# A nanobody against bacteriohaemerythrin

The target, bacteriohaemerythrin from *Desulfobacula* (possibly a single domain): MLEKIDWKQDYKIGIEEIDFQHQYFTLLINKLIDDLVEPKDDYYNCRLLEELSQYASFHFISEENRMIRCNYPFIEDHKDLHRNLISQLNDQINYFKMAKSTIEDIISFLTEWFLHHTVEKDHEFGEYFKETNKNVK

The starting nanobody, numbered sequentially along the chain: QVQLQESGGGLVQAGGSLRLSCAASGSDVSKSIMTWYRQAPGKQREWVATMFRTGMINYASSVEGRFTLSRDNAKNTVYLQMNSLKPEDTAVYYCNLFENAKSYWGQGTQVTVSS

Structure prediction before any mutation:
């Protein structure tokens, strides 16, 4: 079944603002998992999914802004990954409204996406950010 | 020990098709996140497509509509069907398996698209 995300120090990328946003992202996902244990009506569930979608969009802009400031060479790949997630999340929310998908499937997808993206792609940016700051000395 | 073997690369004319395979051992593709990357000469590695354990798939915008990622759990293999190939698709294609916060890489297979 679904397991809550246990936030770990290893998930930090070394950019305080982004690390707080990643941690809050796990809080939002875990709230949706709690809702599966004590289900609310479909309207409330849609509101939570929409909140998560809006937060993801905000968070992605924050990451991309940092990448712009650092001249991160792989920013276009990152933007592509972000656009892909938002598009799929919105599609899944619409399918949920039409009873063509379940909130469990959406949470499972988001959990896997978030952990993979943070551990692989955002960590790569964090390493670049550290090296760029050393060179600014 | 997780091992990945890519195959199916080769030379093809623009507009043609190829199907890449990534066979895994030491781990189960159905319980892992499977990703294709590619790297052209003198360029950095580029993300192509990811399949999550749920079966949801993300594609890079440069390949969406042309490439299709699929999985055969019985053969423990993922496939990348590449249609309408363009010269800019020329690269070494790498399979990646992500499980338990660890990445495993294959050795890659060369795809060359001639004009």

Every structure and effect described here is a prediction, and none rests on a binding measurement.

## CDR3 and the edge of CDR2

Design 1 makes the substitution p.Phe98Leu in the starting nanobody, its parent, and is predicted to weaken binding. The binder's Phe98, in CDR3, lies against target His116, Val119 and Glu120. With leucine, the model cannot place the nanobody reliably. Leucine is also hydrophobic, so the ring's broad, flat surface is probably what matters.

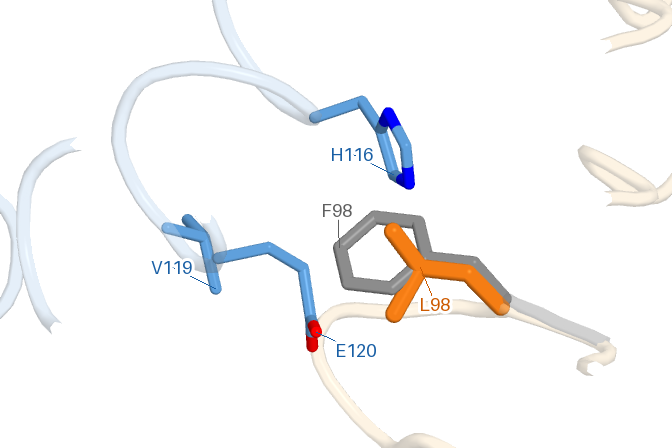
Close-up of p.Phe98Leu overlaid on the parent's pose near target His116, Val119 and Glu120, with the old side chain gray, the new one orange and target residues blue. Only one of the repeated predictions is pictured each time, with dashes for its possible hydrogen bonds; the text counts only contacts that most of the models share.

Design 2, p.Tyr59Leu + p.Ala101Trp, is less likely to bind, by the model. In the parent, CDR2's Tyr59 makes a backbone hydrogen bond with target Asn84, and CDR3's Ala101 only grazes target Val119. The new binding mode is uncertain. Tryptophan may crowd the site, but either substitution could be responsible.

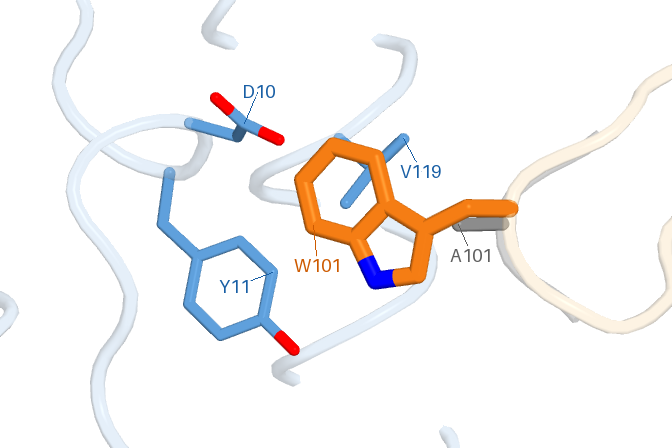
The p.Ala101Trp substitution overlaid on the parent's pose, with target Asp10, Tyr11 and Val119.

## CDR2 against the target's helices

In design 3, p.Thr54Ile + p.Asn58Asp is predicted to be deleterious. The binder's Thr54 rests on target Ser108, while its Asn58 touches target Asn84 and hydrogen-bonds to Gln88. The pair removes a hydroxyl and adds a negative charge, but no dependable structure emerges to show which matters. The starting nanobody remains the parent.

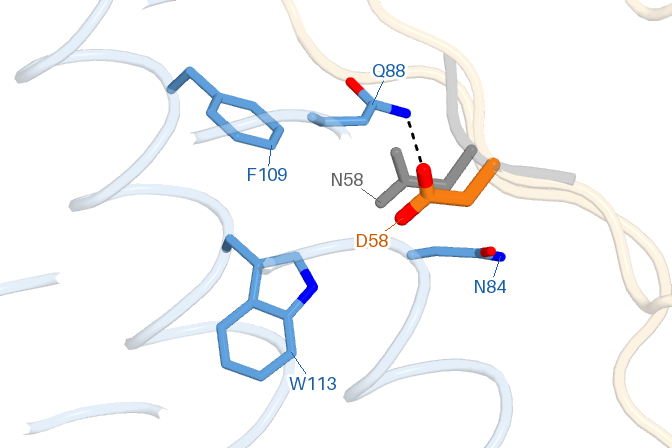
The p.Asn58Asp substitution with target Asn84, Gln88, Phe109 and Trp113.

Design 4 carries p.Arg53Ser, which is predicted to strengthen binding. The binder's Arg53 lies against target Glu112, forming a salt bridge and a backbone hydrogen bond. Serine keeps the backbone bond and replaces the salt bridge with a side-chain hydrogen bond. A short hydroxyl side chain may engage this carboxylate without the cost of immobilizing a long, flexible arginine. In the framework, Tyr37 gains a hydrogen bond to target Lys121, and Gln44 a contact with target Pro73. This design becomes the parent.

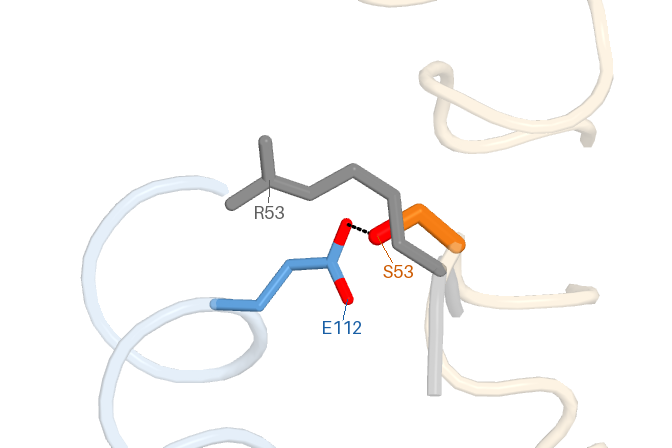
The p.Arg53Ser substitution beside target Glu112.

Design 5, p.Phe52Ala + p.Thr54Ser, is far less likely to bind, by the model. The binder's Phe52 sits against target Phe109, Glu112 and Trp113, and in this parent Thr54 also touches Phe109. With both shortened, the position of the nanobody becomes unclear. Stripping nonpolar surface from an aromatic patch is a plausible cause, although the two effects cannot be separated.

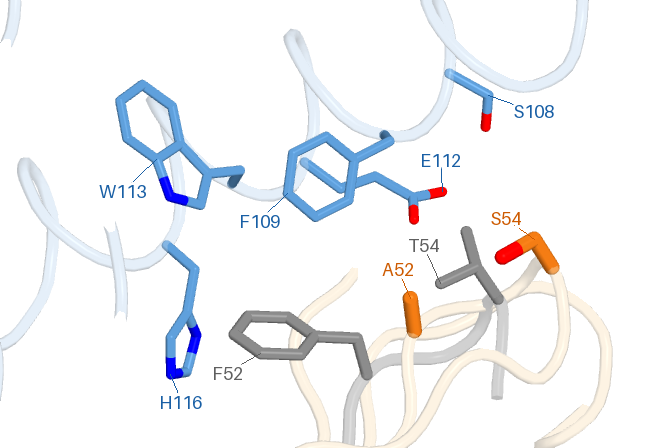
The p.Phe52Ala and p.Thr54Ser substitutions with target Ser108, Phe109, Glu112, Trp113 and His116.

For design 6, p.Ser53Pro + p.Ile57Val, the model predicts weaker binding. Both binder residues use their backbones, Ser53 bonding to target Glu112 and Ile57 to target Gln88. The variant has no well-defined complex. Proline lacks both a backbone NH and a hydroxyl, so it could not donate hydrogen bonds to Glu112. That makes it the likelier cause, though valine is not tested alone.

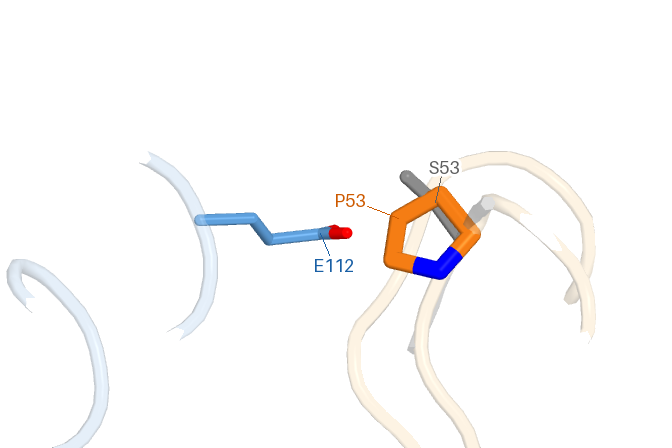
The p.Ser53Pro substitution overlaid on the parent's pose, beside target Glu112.

Design 7 combines p.Met56Ile + p.Asn58Ser and is predicted to be beneficial. The binder's Ile56 keeps methionine's contacts with target Gln92 and Phe109 and adds Gln88. Its Ser58 still touches target Asn84 but lacks asparagine's hydrogen bond to Gln88. The framework's Tyr37 loses its bond to target Lys121, and its Glu46 comes near the similarly charged target Asp77. Snugger packing by the branched isoleucine might outweigh these costs, but credit belongs to the pair, and both enter the parent.

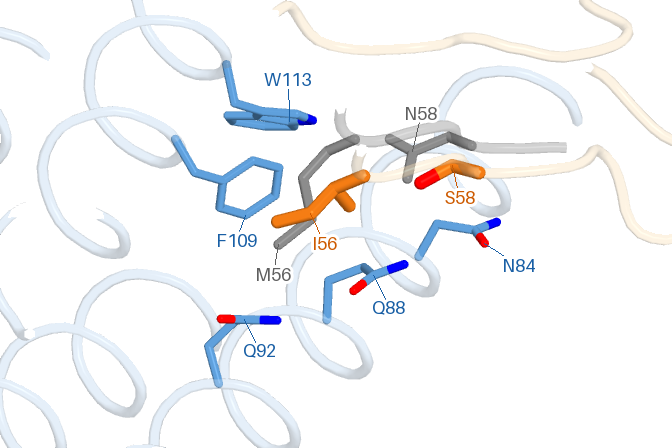
The p.Met56Ile and p.Asn58Ser substitutions with target Asn84, Gln88, Gln92, Phe109 and Trp113.

Design 8 introduces p.Ser53Tyr, predicted to be strongly deleterious. The parent's serine holds target Glu112 through both backbone and side chain, whereas tyrosine leaves the model without a settled arrangement. Its hydroxyl sits at the far end of a rigid ring, which probably cannot fit where serine does or bend away as arginine can.

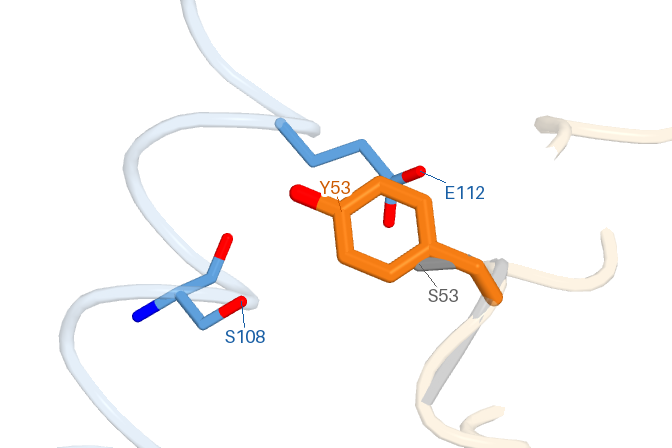
The p.Ser53Tyr substitution overlaid on the parent's pose, with target Ser108 and Glu112.

With p.Thr54Val, design 9 is more likely to bind, by the model. Valine has threonine's shape, with a methyl in place of the hydroxyl, and the residue's contact moves from target Phe109 to Asp105. The binder's Ser58 now hydrogen-bonds to target Asn84 and Gln88. In the framework, Glu46 is no longer close to target Asp77, although Gln44 loses target Pro73 and Arg45 loses a salt bridge to target Glu124. The benefit may therefore come from a small reseating of the whole nanobody. Val54 is carried forward.

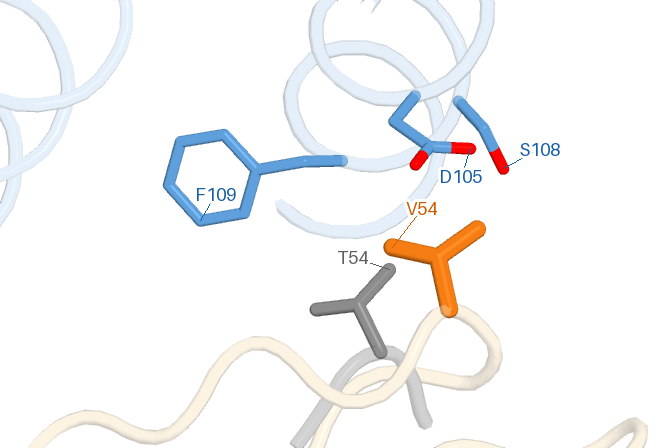
The p.Thr54Val substitution with target Asp105, Ser108 and Phe109.

## The aromatic contacts and their polar neighbours

Design 10, p.Phe52Leu + p.Ser58Arg, is predicted to weaken binding greatly. It replaces the binder's ring against target Phe109, Glu112 and Trp113, along with the serine bonded to target Asn84 and Gln88. No trustworthy complex results. Leucine may cover too little of the aromatic patch, arginine may be too long for the polar site, or both.

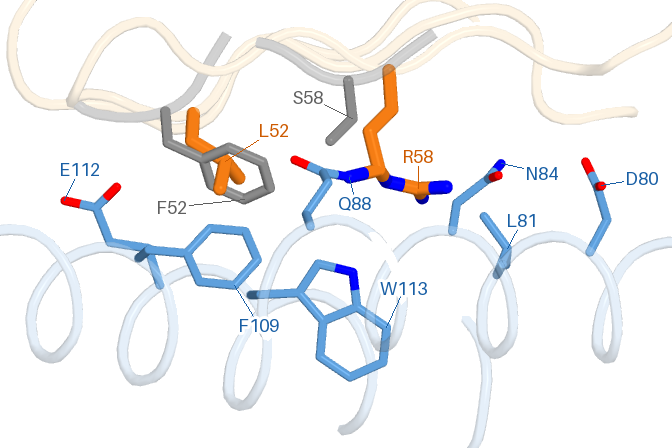
The p.Phe52Leu and p.Ser58Arg substitutions with target Asp80, Leu81, Asn84, Gln88, Phe109, Glu112 and Trp113.

In design 11, p.Ser58Lys + p.Phe98Val makes binding much less likely, by the model. The parent's Phe98 now spans target Leu115, His116, Val119 and Glu120, a surface that valine is probably too small to cover. Lysine puts a long cation where the binder's serine meets target Asn84 and Gln88. The modelled placement is too doubtful to apportion the loss.

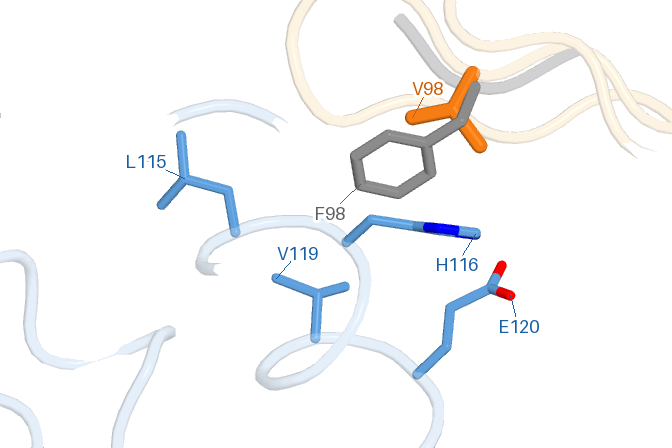
The p.Phe98Val substitution overlaid on the parent's pose, with target Leu115, His116, Val119 and Glu120.

Design 12 pairs p.Ser58Arg + p.Phe98Leu, and the predicted effect is severely deleterious. The same two binder sites are altered, and again the model finds no convincing complex. Leu98 was unfavorable alone in design 1, so it may account for part of this. Long cations at binder position 58 remain suspect, but each has come with the loss of an aromatic ring.

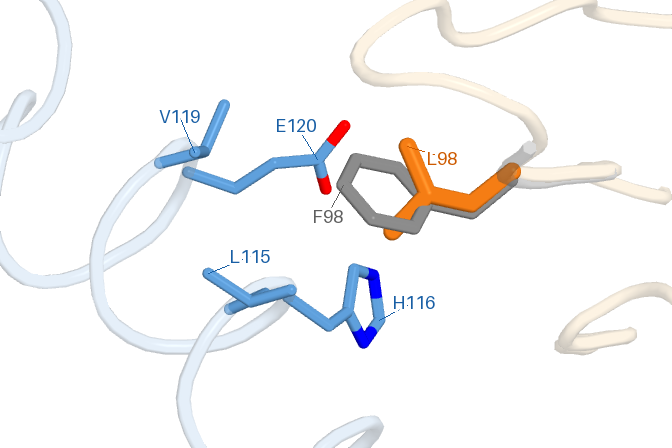
The p.Phe98Leu substitution overlaid on the parent's pose, with target Leu115, His116, Val119 and Glu120.

Design 13, p.Ser53Arg + p.Val54Tyr, is predicted to weaken binding sharply. The parent's Ser53 bonds to target Glu112 and its Val54 touches target Asp105, while the variant's contacts cannot be established. Arginine undoes the substitution of design 4, and tyrosine adds bulk next door, suggesting that this turn of CDR2 fits best with compact residues.

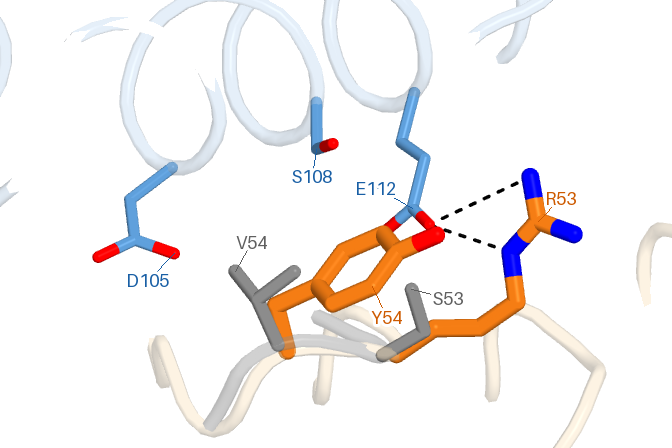
The p.Ser53Arg and p.Val54Tyr substitutions with target Asp105, Ser108 and Glu112.

## Position 58 with CDR1 and CDR3

Design 14 brings p.Ile33Val + p.Ser58Asp and is more likely to bind, by the model. In CDR1, Val33 keeps isoleucine's contact with target Glu112 but gives up His116. The binder's Asp58 lies against target Gln88 and hydrogen-bonds to it, without serine's bond to Asn84. The binder's Phe98 also loses touch with target Glu120. These mostly lost contacts do not explain the gain. Both substitutions pass into the parent.

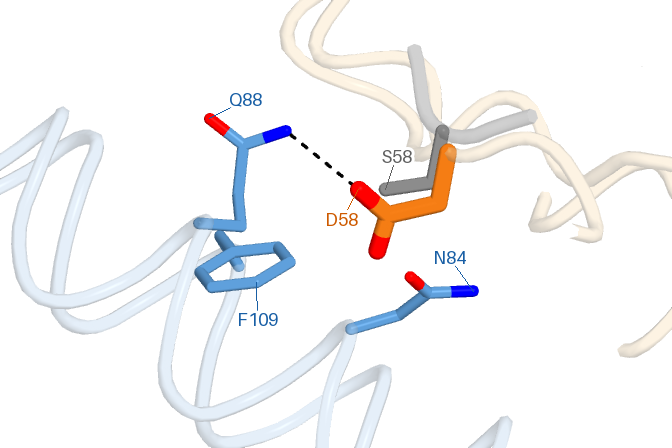
The p.Ser58Asp substitution with target Asn84, Gln88 and Phe109.

In design 15, p.Asp58Ser + p.Asn96Thr is predicted to strengthen binding. The binder's restored serine again hydrogen-bonds to both target Asn84 and Gln88. In CDR3, Asn96 only brushes target His116, and threonine makes no lasting contact, so any effect it has is probably indirect. The framework's Tyr37 gains a hydrogen bond to target Glu120. This is the new parent. It differs from design 9 only by Val33 and Thr96, so those two are jointly favorable in the model.

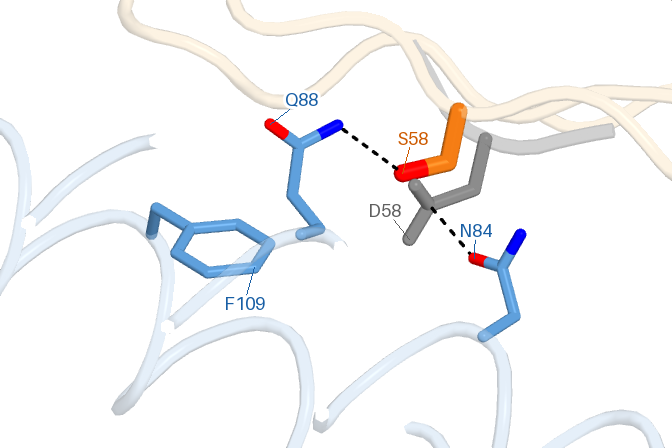
The p.Asp58Ser substitution with target Asn84, Gln88 and Phe109.

Design 16, p.Ser58Asp + p.Ala101Leu, is predicted to be deleterious. The binder's Asp58 keeps the hydrogen bond to target Gln88 but merely touches Asn84. Its Leu101 retains alanine's contact with target Tyr11 and reaches Leu115 as well, so added hydrophobic contact does not guarantee a gain. Asp58 has appeared in both favorable and unfavorable pairs, and cannot be assigned the loss alone.

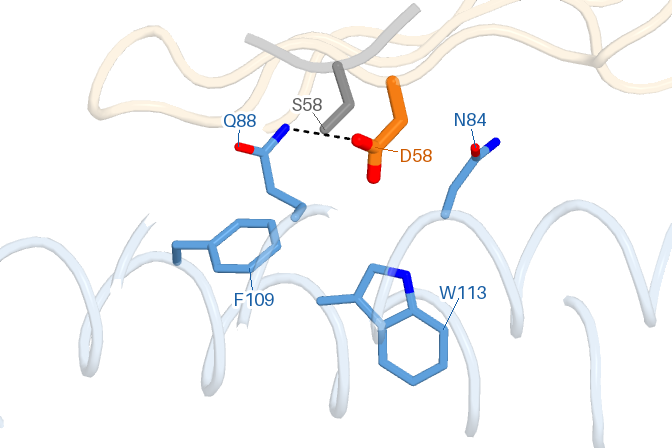
The p.Ser58Asp substitution with target Asn84, Gln88, Phe109 and Trp113.

## Position 52 and the Phe109–Trp113 patch

The substitutions of design 17, p.Phe52Tyr + p.Ile57Thr, are together predicted to be neutral. The binder's Tyr52 meets target Phe109, Glu112 and Trp113 just as phenylalanine does, and its Thr57 preserves the backbone hydrogen bond to target Gln88. Keeping the ring and a β-branched residue apparently preserves the fit. The parent is unchanged.

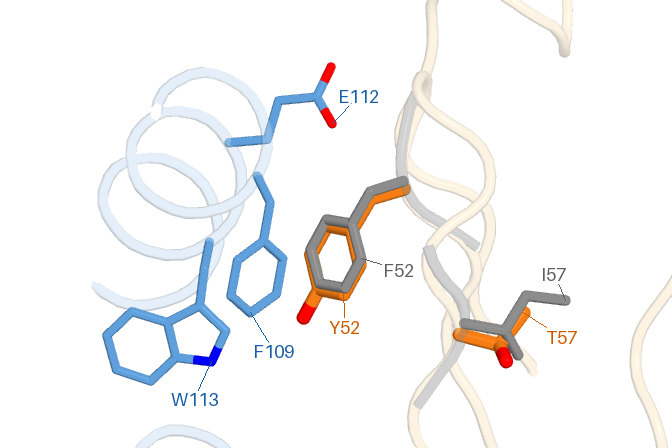
The p.Phe52Tyr and p.Ile57Thr substitutions with target Phe109, Glu112 and Trp113.

Design 18 makes p.Phe52Gln and is far less likely to bind, by the model. Glutamine still touches target Phe109 and Trp113, but not Glu112. The binder's Val54 loses target Asp105 and its Ser58 loses the bond to target Gln88. New contacts, from binder Val33 to target His116 and binder Tyr37 to target Glu120, do not compensate. This lone substitution suggests that a flexible amide cannot replace a ring that covers the aromatic patch and helps seat CDR2.

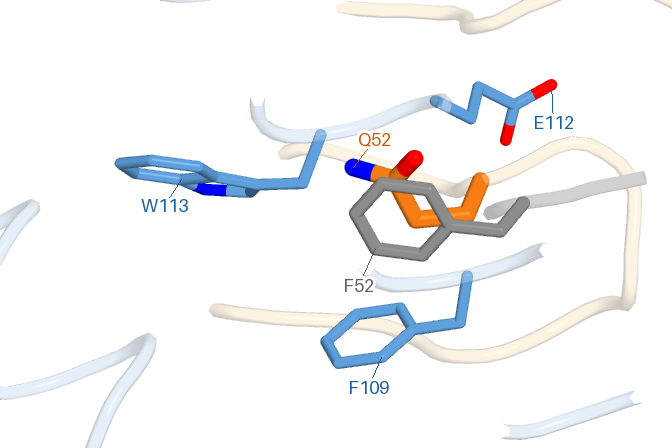
The p.Phe52Gln substitution with target Phe109, Glu112 and Trp113.

## The whole interface

The best design overall is design 15: QVQLQESGGGLVQAGGSLRLSCAASGSDVSKSVMTWYRQAPGKQREWVATMFSVGIISYASSVEGRFTLSRDNAKNTVYLQMNSLKPEDTAVYYCTLFENAKSYWGQGTQVTVSS

It carries p.Ile33Val + p.Arg53Ser + p.Thr54Val + p.Met56Ile + p.Asn58Ser + p.Asn96Thr. By the model, it is far more likely to bind than the starting nanobody, and its interface is predicted with confidence.

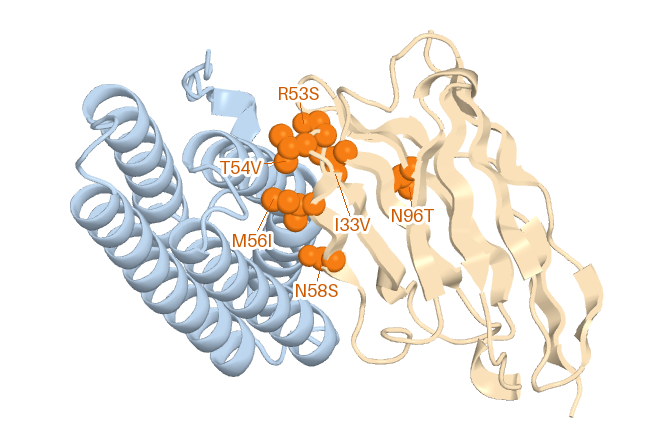
The final complex, with the target pale blue, the binder pale orange and side chains that differ from the start shown as orange spheres.

The predictions favor aromatic anchors at binder positions 52 and 98. Position 52 takes phenylalanine, or apparently tyrosine, against target Phe109, Glu112 and Trp113, and Phe98 covers target Leu115, His116 and Val119.

Around these anchors, they favor compact side chains: Ser53 bonding to target Glu112, Val54 against target Asp105, and Ile56 against target Gln88, Gln92 and Phe109. Position 58 suits a short polar residue, with serine reaching both target Asn84 and Gln88, while the backbones of binder residues 57 and 59 bond to the same pair. Val33 and Thr96 are supported only in combination. Further out, the binder's Trp47 rests on target Leu81 and Asn84, and its Tyr37 and Ser103 bond to target Glu120.

The clearest things to avoid are replacing either anchor with a non-aromatic residue and putting a large side chain at position 53. Proline at 53, tyrosine at 54, long cations at 58 and bulky residues at 101 also appear only in designs predicted to bind less well, though always alongside another substitution.